# Designing a nanobody against RsfS

The target is the ribosomal silencing factor RsfS.

Target sequence: MSDAEKLKDAAVAALEDYKAEDIRVLDVRDLTDVTDYMIVSNGTSSLHTRAVARNMVDDLKKLGHRPLNEEGDGESNDWVLVDYGDVIVHVMMKEARDFYDLEKFWGEDMQQLVKAARESQ

Starting nanobody, numbered sequentially along its chain: EVQLLESGGGLVQPGGSLRLSCAASGRTFGIRSMAWFRQAPGKERELVSEISSSGGTRYADSVKGRFTISRDNSKNTLYLQMNSLKPEDTAVYYCNALAMVDVLFSHYWGQGTLVTVSS

Structure prediction before any mutation:
């Protein structure tokens, strides 16, 4: 199991422990060379969303994993991003998750763009 | 890199209407939403309205029923139709795009357009 896969599994386990909802893993290795996995989940409130992200970071730190970057939306506190390099974790309010639809972007839109670019070569 | 170019601001009487436009150019594929923000003198910048790449919309309570956000996908242009304007709507209005650049978010901002509502 690769280091990226171990990190992904640890992040999912932490998100489950802190009751993040509807945890989805997107394998993006064929779509970008910047990261391997994206994890999308939602909390039940702004407070829960931030707590899930903070607690995950604390747990993964005990396992030797430190984020390269942590970002919030800044404007509404509805979306937390934690960047581990090989794994990007999104914890969002349900409404923000539905509104921005990252799963469609990385699951459909980006795949179509990459396919079109390869076929035009 | 997303570039935003605003237009449509001006002076209008209470009860009047204006339509703001914001043309987006550059690498627009990764845009997840576009939005209008405003900043009145002495106040913090606030979200007025936002439209997602899928067409979902949301509005600040203070403008619901009076303002309509829309997007023309063929022109990559964001609009804000502002009706029943009040002096409290006086502000600099900013276009914003939230875009995924690689795997991180970036906010891109226009320079702002002034809307003045006064008798």
């Amino acid at each position: 199991m690769s280091d990226a896969e171990k990190l992904k599994d640890a992040a999912v386990a932490a998100l489950e422990d802190y009751k993040a909802e509807d945890i989805r893993v997107l394998d993006v290795r064929d779509l970008t060379d910047v990261t391997d996995y994206m994890i999308v989940s939602n909390g039940t409130s702004s407070l829960h969303t931030r707590a899930v992200a903070r607690n995950m970071v604390d747990d993964l730190k005990k396992l030797g994993h430190r984020p390269l970057n942590e970002e919030g939306d800044g404007e509404s506190n509805d979306w937390v991003l934690v960047d581990y390099g090989d794994v990007i974790v999104h914890v969002m309010m349900k409404e923000a998750r539905d509104f921005y639809d990252l799963e469609k972007f990385w699951g459909e839109d980006m795949q179509q763009l990459v396919k079109a670019a390869r076929e035009s070569q | 890199e997303v570039q935003l170019l605003e237009s449509g601001g001006g002076l209008v009487q209470p009860g009047g209407s204006l339509r703001l436009s914001c043309a987006a150019s550059g690498r627009t594929f990764g845009i997840r939403s576009m939005a209008w923000f405003r900043q009145a003198p002495g106040k913090e910048r606030e979200l007025v309205s936002e439209i997602s790449s899928s067409g979902g919309t949301r509005y600040a309570d203070s403008v619901k029923g009076r303002f309509t956000i829309s997007r023309d996908n063929s022109k990559n242009t964001l609009y804000l139709q502002m009706n029943s304007l009040k002096p409290e709507d006086t502000a600099v209005y900013y276009c914003n795009a939230l875009a995924m650049v690689d795997v991180l978010f970036s906010h891109y901002w226009g320079q702002g357009t002034l809307v003045t509502v006064s008798s």

Every structure and binding outcome here comes from prediction, and nothing has been measured.

## CDR2 and CDR3 at the target's helix and strands

What does S52N + F105Y do to the starting nanobody?

Predicted binding is stronger, and this design becomes the template, the basis for further swaps. In CDR2, N52 keeps serine's contact with target F99 and adds a hydrogen bond to its backbone. In CDR3, Y105 still lies against target W79 and L81, losing H90 but hydrogen-bonding to the backbone of G72 and W79. Both swaps add polar anchors, so either could be responsible.

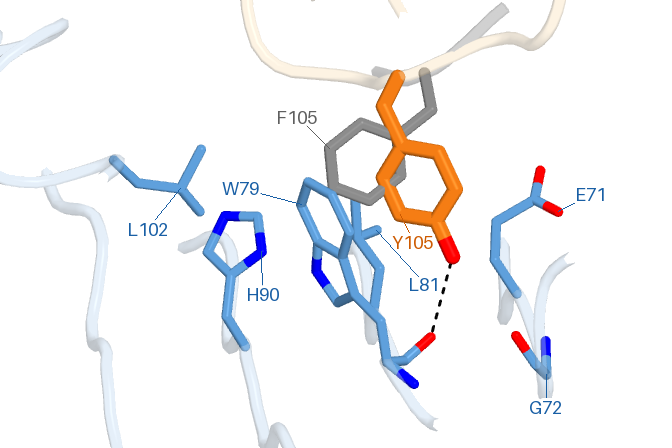
Binder swap F105Y near target G72, W79 and L81, with the old side chain gray, the new one orange and target residues blue. In every panel, a dashed line is a polar contact in that particular model; the text goes by what most predictions agree on, which may be fewer bonds.

How does the template respond to L104Y in CDR3?

The modelled interface improves, and the swap is kept. Leucine touches target L81 and D83. Tyrosine retains both, reaches N69 and E71, and hydrogen-bonds to N69 and D83. A ring tipped with a hydroxyl seems well suited to these strands, where a hydrophobic residue sits among polar ones.

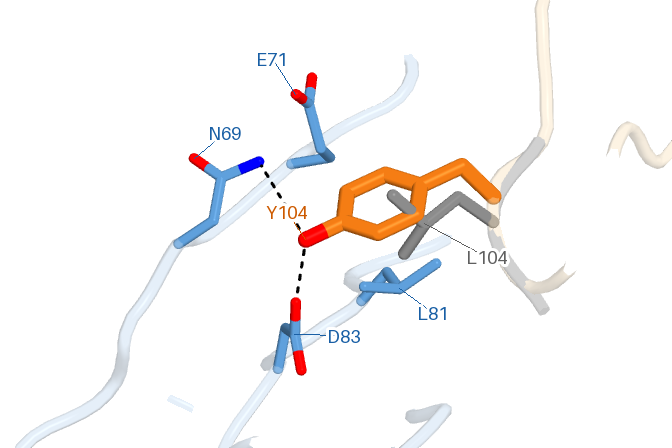
Binder swap L104Y with target N69, E71, L81 and D83.

What follows from N52R + Y105G?

Predicted binding is much weaker, so the template stands. The nanobody cannot be placed reliably, leaving its new contacts unknown. Glycine removes the ring that rests on target D73, W79 and L81, and arginine may fit poorly beside target F99, but the effects cannot be separated.

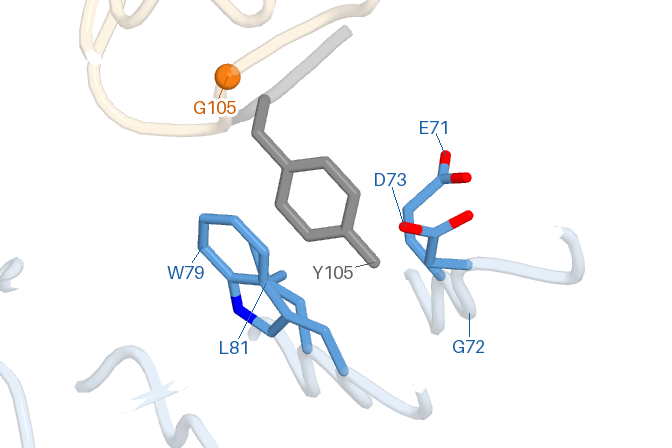
Binder swap Y105G, overlaid on the template's pose, near target D73, W79 and L81.

## Around target F99 and Y100

Where does R32D + N52G take the interaction?

The modelled interaction gets far weaker, and neither swap is kept. In CDR1, R32 hydrogen-bonds to the backbone of target Y100 and D101, touches Y100 and F105, and forms a salt bridge with D109. The short, negative aspartate retains only the Y100 contact. Binder G52 loses the hydrogen bond to target F99 and hardly reaches that residue. A new bond from binder S54 to target D101 evidently does not compensate.

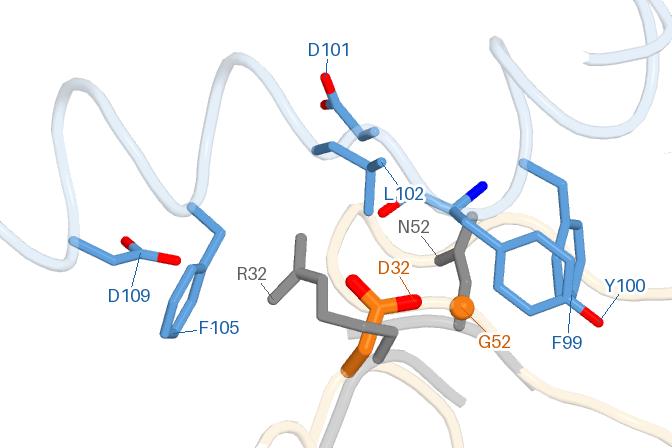
Binder swaps R32D + N52G with target F99, Y100, D101, F105 and D109.

How does a design with S33F + N52W fare?

The modelled interface deteriorates sharply, and the design is set aside with no trustworthy pose. In the template, binder S33 sits against target Y100 and binder N52 against target F99. Two bulky rings may crowd this aromatic pair, though no contacts confirm it.

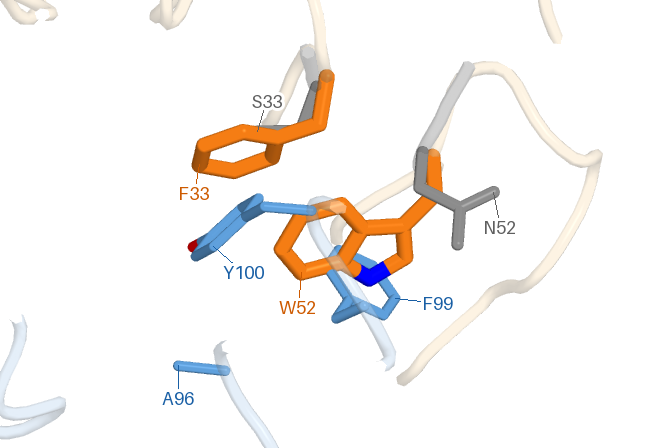
Binder swaps S33F + N52W, overlaid on the template's pose, beside target A96, F99 and Y100.

What is the effect of L98Y in CDR3?

Predicted binding is weaker, so leucine stays. Both side chains touch target W79 and Y100, but their neighbors change: binder M100 loses target W79 and L102, and binder R32 no longer rests against target Y100, while binder Y105 gains target H90 and L102. The larger ring may disturb the surrounding fit.

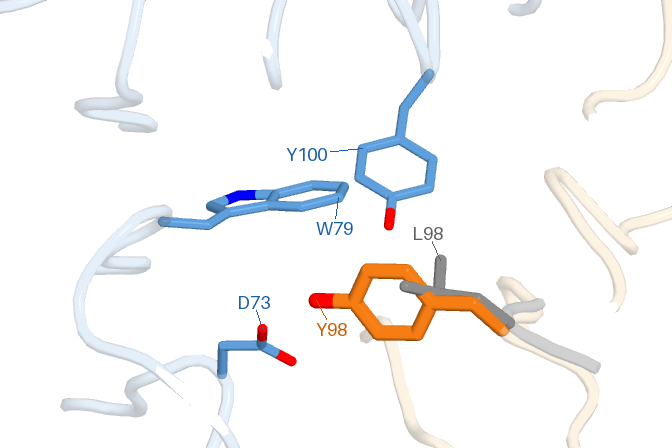
Binder swap L98Y among target D73, W79 and Y100.

What happens with S33T + V103F?

The modelled interaction gets much weaker, and the template is unchanged. Binder T33 touches target F99 as well as Y100. In CDR3, V103 sits among target V34, M38, I88 and W106; phenylalanine loses I88, reaches V28, T32 and T35, and makes a backbone hydrogen bond with H90. Meanwhile, target Y100 loses its hydrogen bond to binder E50 and its packing with binder E50 and R32. The new contacts may come at the expense of more useful ones, though neither swap can be singled out.

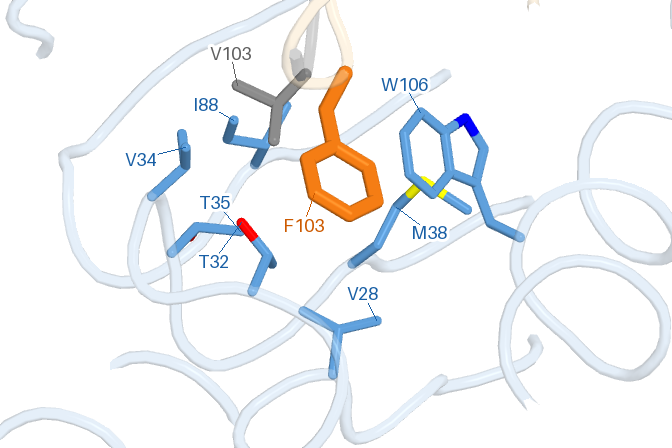
Binder swap V103F with target V28, T32, V34, M38, I88 and W106.

How does R58E + L98T compare with the template?

Predicted binding is far weaker, with no dependable pose, and both swaps are dropped. Glutamate reverses the charge of a CDR2 residue lying against target F99. Threonine puts a smaller, more polar group where leucine meets target W79 and Y100. Either could loosen the hold on these aromatic residues.

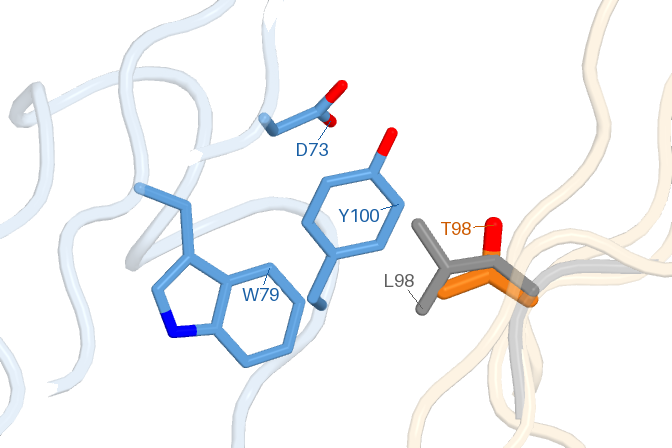
Binder swap L98T, overlaid on the template's pose, near target D73, W79 and Y100.

## The target's aromatic surface, from W79 to W106

What comes of R32I + Y105H?

The modelled interface improves, making this the new template. Binder I32 gives up arginine's hydrogen bonds and salt bridge but keeps target Y100 and F105 and adds W79. Binder H105 touches only target W79, without tyrosine's backbone bonds, and binder L98 and M100 lose contact with that tryptophan. A hydrophobic side chain among three aromatic rings may outweigh the lost polar bonds, but the gain belongs to the pair of swaps.

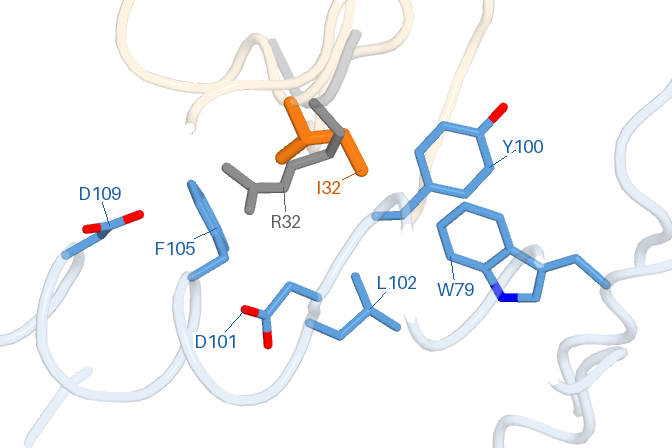
Binder swap R32I with target W79, Y100, D101, F105 and D109.

Which way does N52M + M100Y move predicted binding?

It becomes much weaker, and the design is discarded. Binder M52 touches target F99 and Y100 but lacks asparagine's hydrogen bond to the F99 backbone. In CDR3, M100 contacts target L102, F105 and W106, whereas tyrosine keeps only F105. Binder I32 and S33 also lose aromatic contacts. The missing bond, a poorly fitting ring or both could account for this.

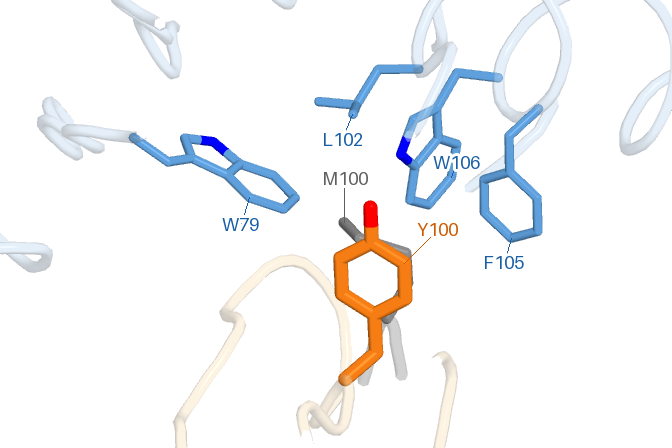
Binder swap M100Y near target W79, L102, F105 and W106.

What does G56L in CDR2 do?

Predicted binding is about the same, and the template keeps glycine. Leucine rests against target F99, which glycine only grazes. Further covering a ring that other CDR2 residues already contact appears to add little.

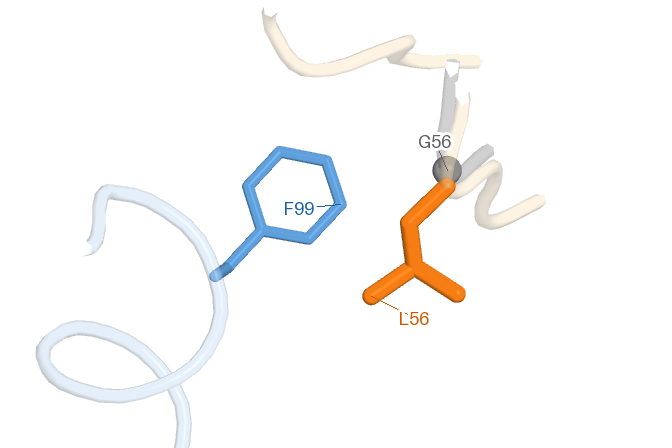
Binder swap G56L beside target F99.

How does S54N + R58I, also in CDR2, turn out?

The modelled interface deteriorates, so neither swap carries forward. Binder position 54 stays peripheral, brushing target K104 and now D101. Binder I58 preserves the contact with target F99 but cannot make arginine's hydrogen bond to Y100, and binder Y104 loses its bond to target N69. These missing bonds are a plausible cause.

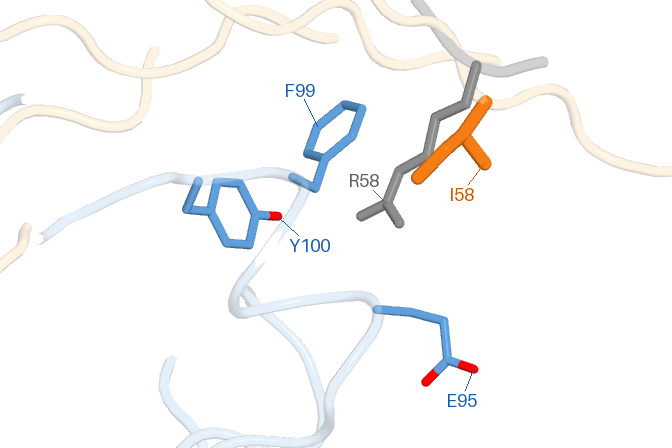
Binder swap R58I with target E95, F99 and Y100.

What is the result of M100I?

The modelled interaction gets stronger, and isoleucine joins the template. It holds on to target F105 and W106 while losing L102, and binder H105 gains target L81. A compact, branched side chain may settle against these rings more readily than flexible methionine, although the contacts alone do not explain the gain.

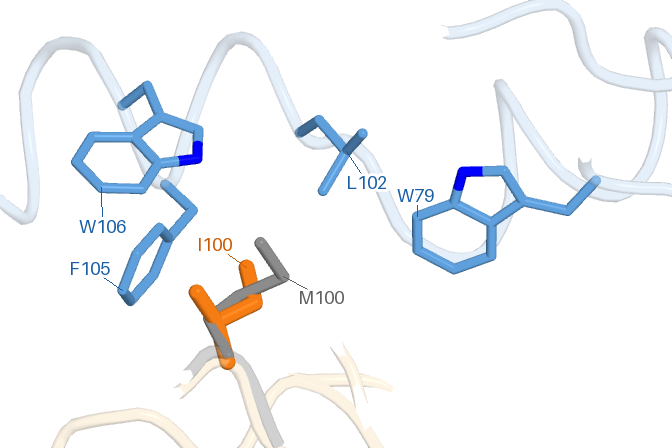
Binder swap M100I near target W79, L102, F105 and W106.

## CDR3 at the target's V34 loop and nearby strands

How does V103T affect the design?

Predicted binding is weaker, and valine remains. Threonine has nearly the same shape and still touches target V34, M38, I88 and W106, losing only T35. The likely cost is placing a hydroxyl in a hydrophobic pocket without a hydrogen-bond partner.

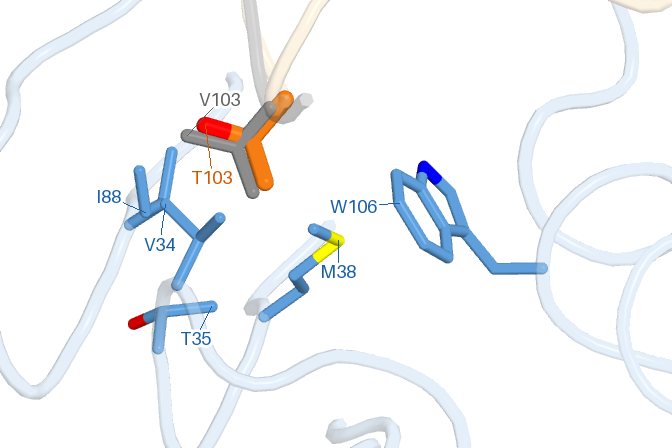
Binder swap V103T among target V34, T35, M38, I88 and W106.

What about D102E?

The modelled interaction is essentially unchanged, so aspartate is retained. Both acidic side chains touch target V34, and the extra length of glutamate finds no new partner.

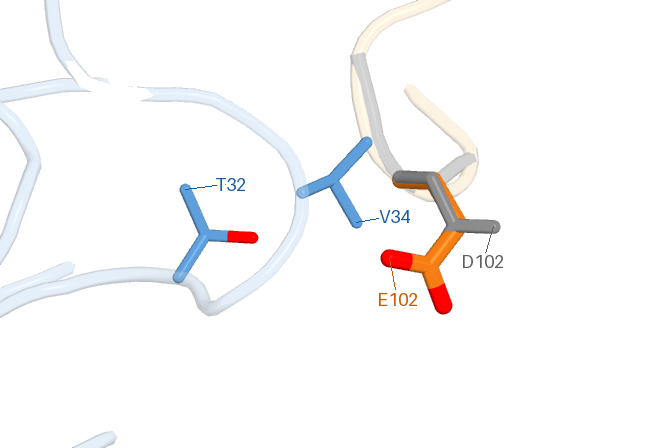
Binder swap D102E beside target T32 and V34.

What happens when Y104L is made in this template?

The modelled interface deteriorates, and tyrosine stays. Leucine touches only target L81, giving up contact with E71 and the hydrogen bonds to N69 and D83. This mirrors the earlier L104Y result and supports the inference that tyrosine's reach and hydroxyl matter here.

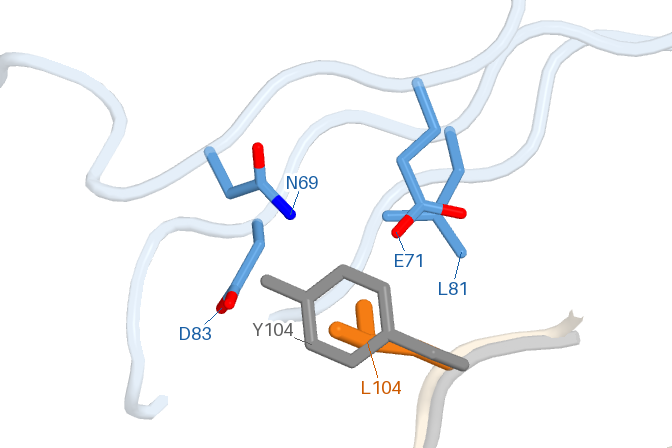
Binder swap Y104L with target N69, E71, L81 and D83.

## The whole interface

The best design carries R32I + S52N + M100I + L104Y + F105H. Its predicted binding is far stronger than that of the starting nanobody, and its interface is modelled with confidence.

Final sequence: EVQLLESGGGLVQPGGSLRLSCAASGRTFGIISMAWFRQAPGKERELVSEINSSGGTRYADSVKGRFTISRDNSKNTLYLQMNSLKPEDTAVYYCNALAIVDVYHSHYWGQGTLVTVSS

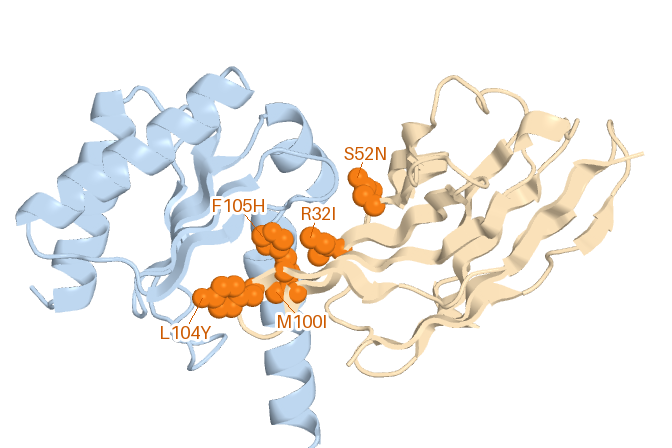
The final complex, with the target pale blue, the binder pale orange and side chains that differ from the start as orange spheres.

The predictions favor aliphatic side chains against the target's hydrophobic residues. Binder I32 meets target W79, Y100 and F105, binder L98 meets target Y100, and binder I100 meets target F105 and W106. Binder V103 fills the pocket around target V34, M38 and I88. Binder F29, never varied, lies against target F105, M110 and L113.

They also favor well-placed hydrogen bonds around this core. The clearest case is binder Y104, bonded to target N69 and D83. Binder N52 bonds to the backbone of target F99, binder E50 and R58 to target Y100, and binder H107 to target D73, though none of these is tested alone. At binder position 105, a ring such as histidine or tyrosine covers target W79 and L81.

The predictions argue against tyrosine at binder position 98, a polar threonine at 103 and leucine at 104. Paired swaps suggest, less firmly, avoiding large rings at binder positions 33, 100 and 103, aspartate at 32, glycine at 105, and the replacement of N52 or R58.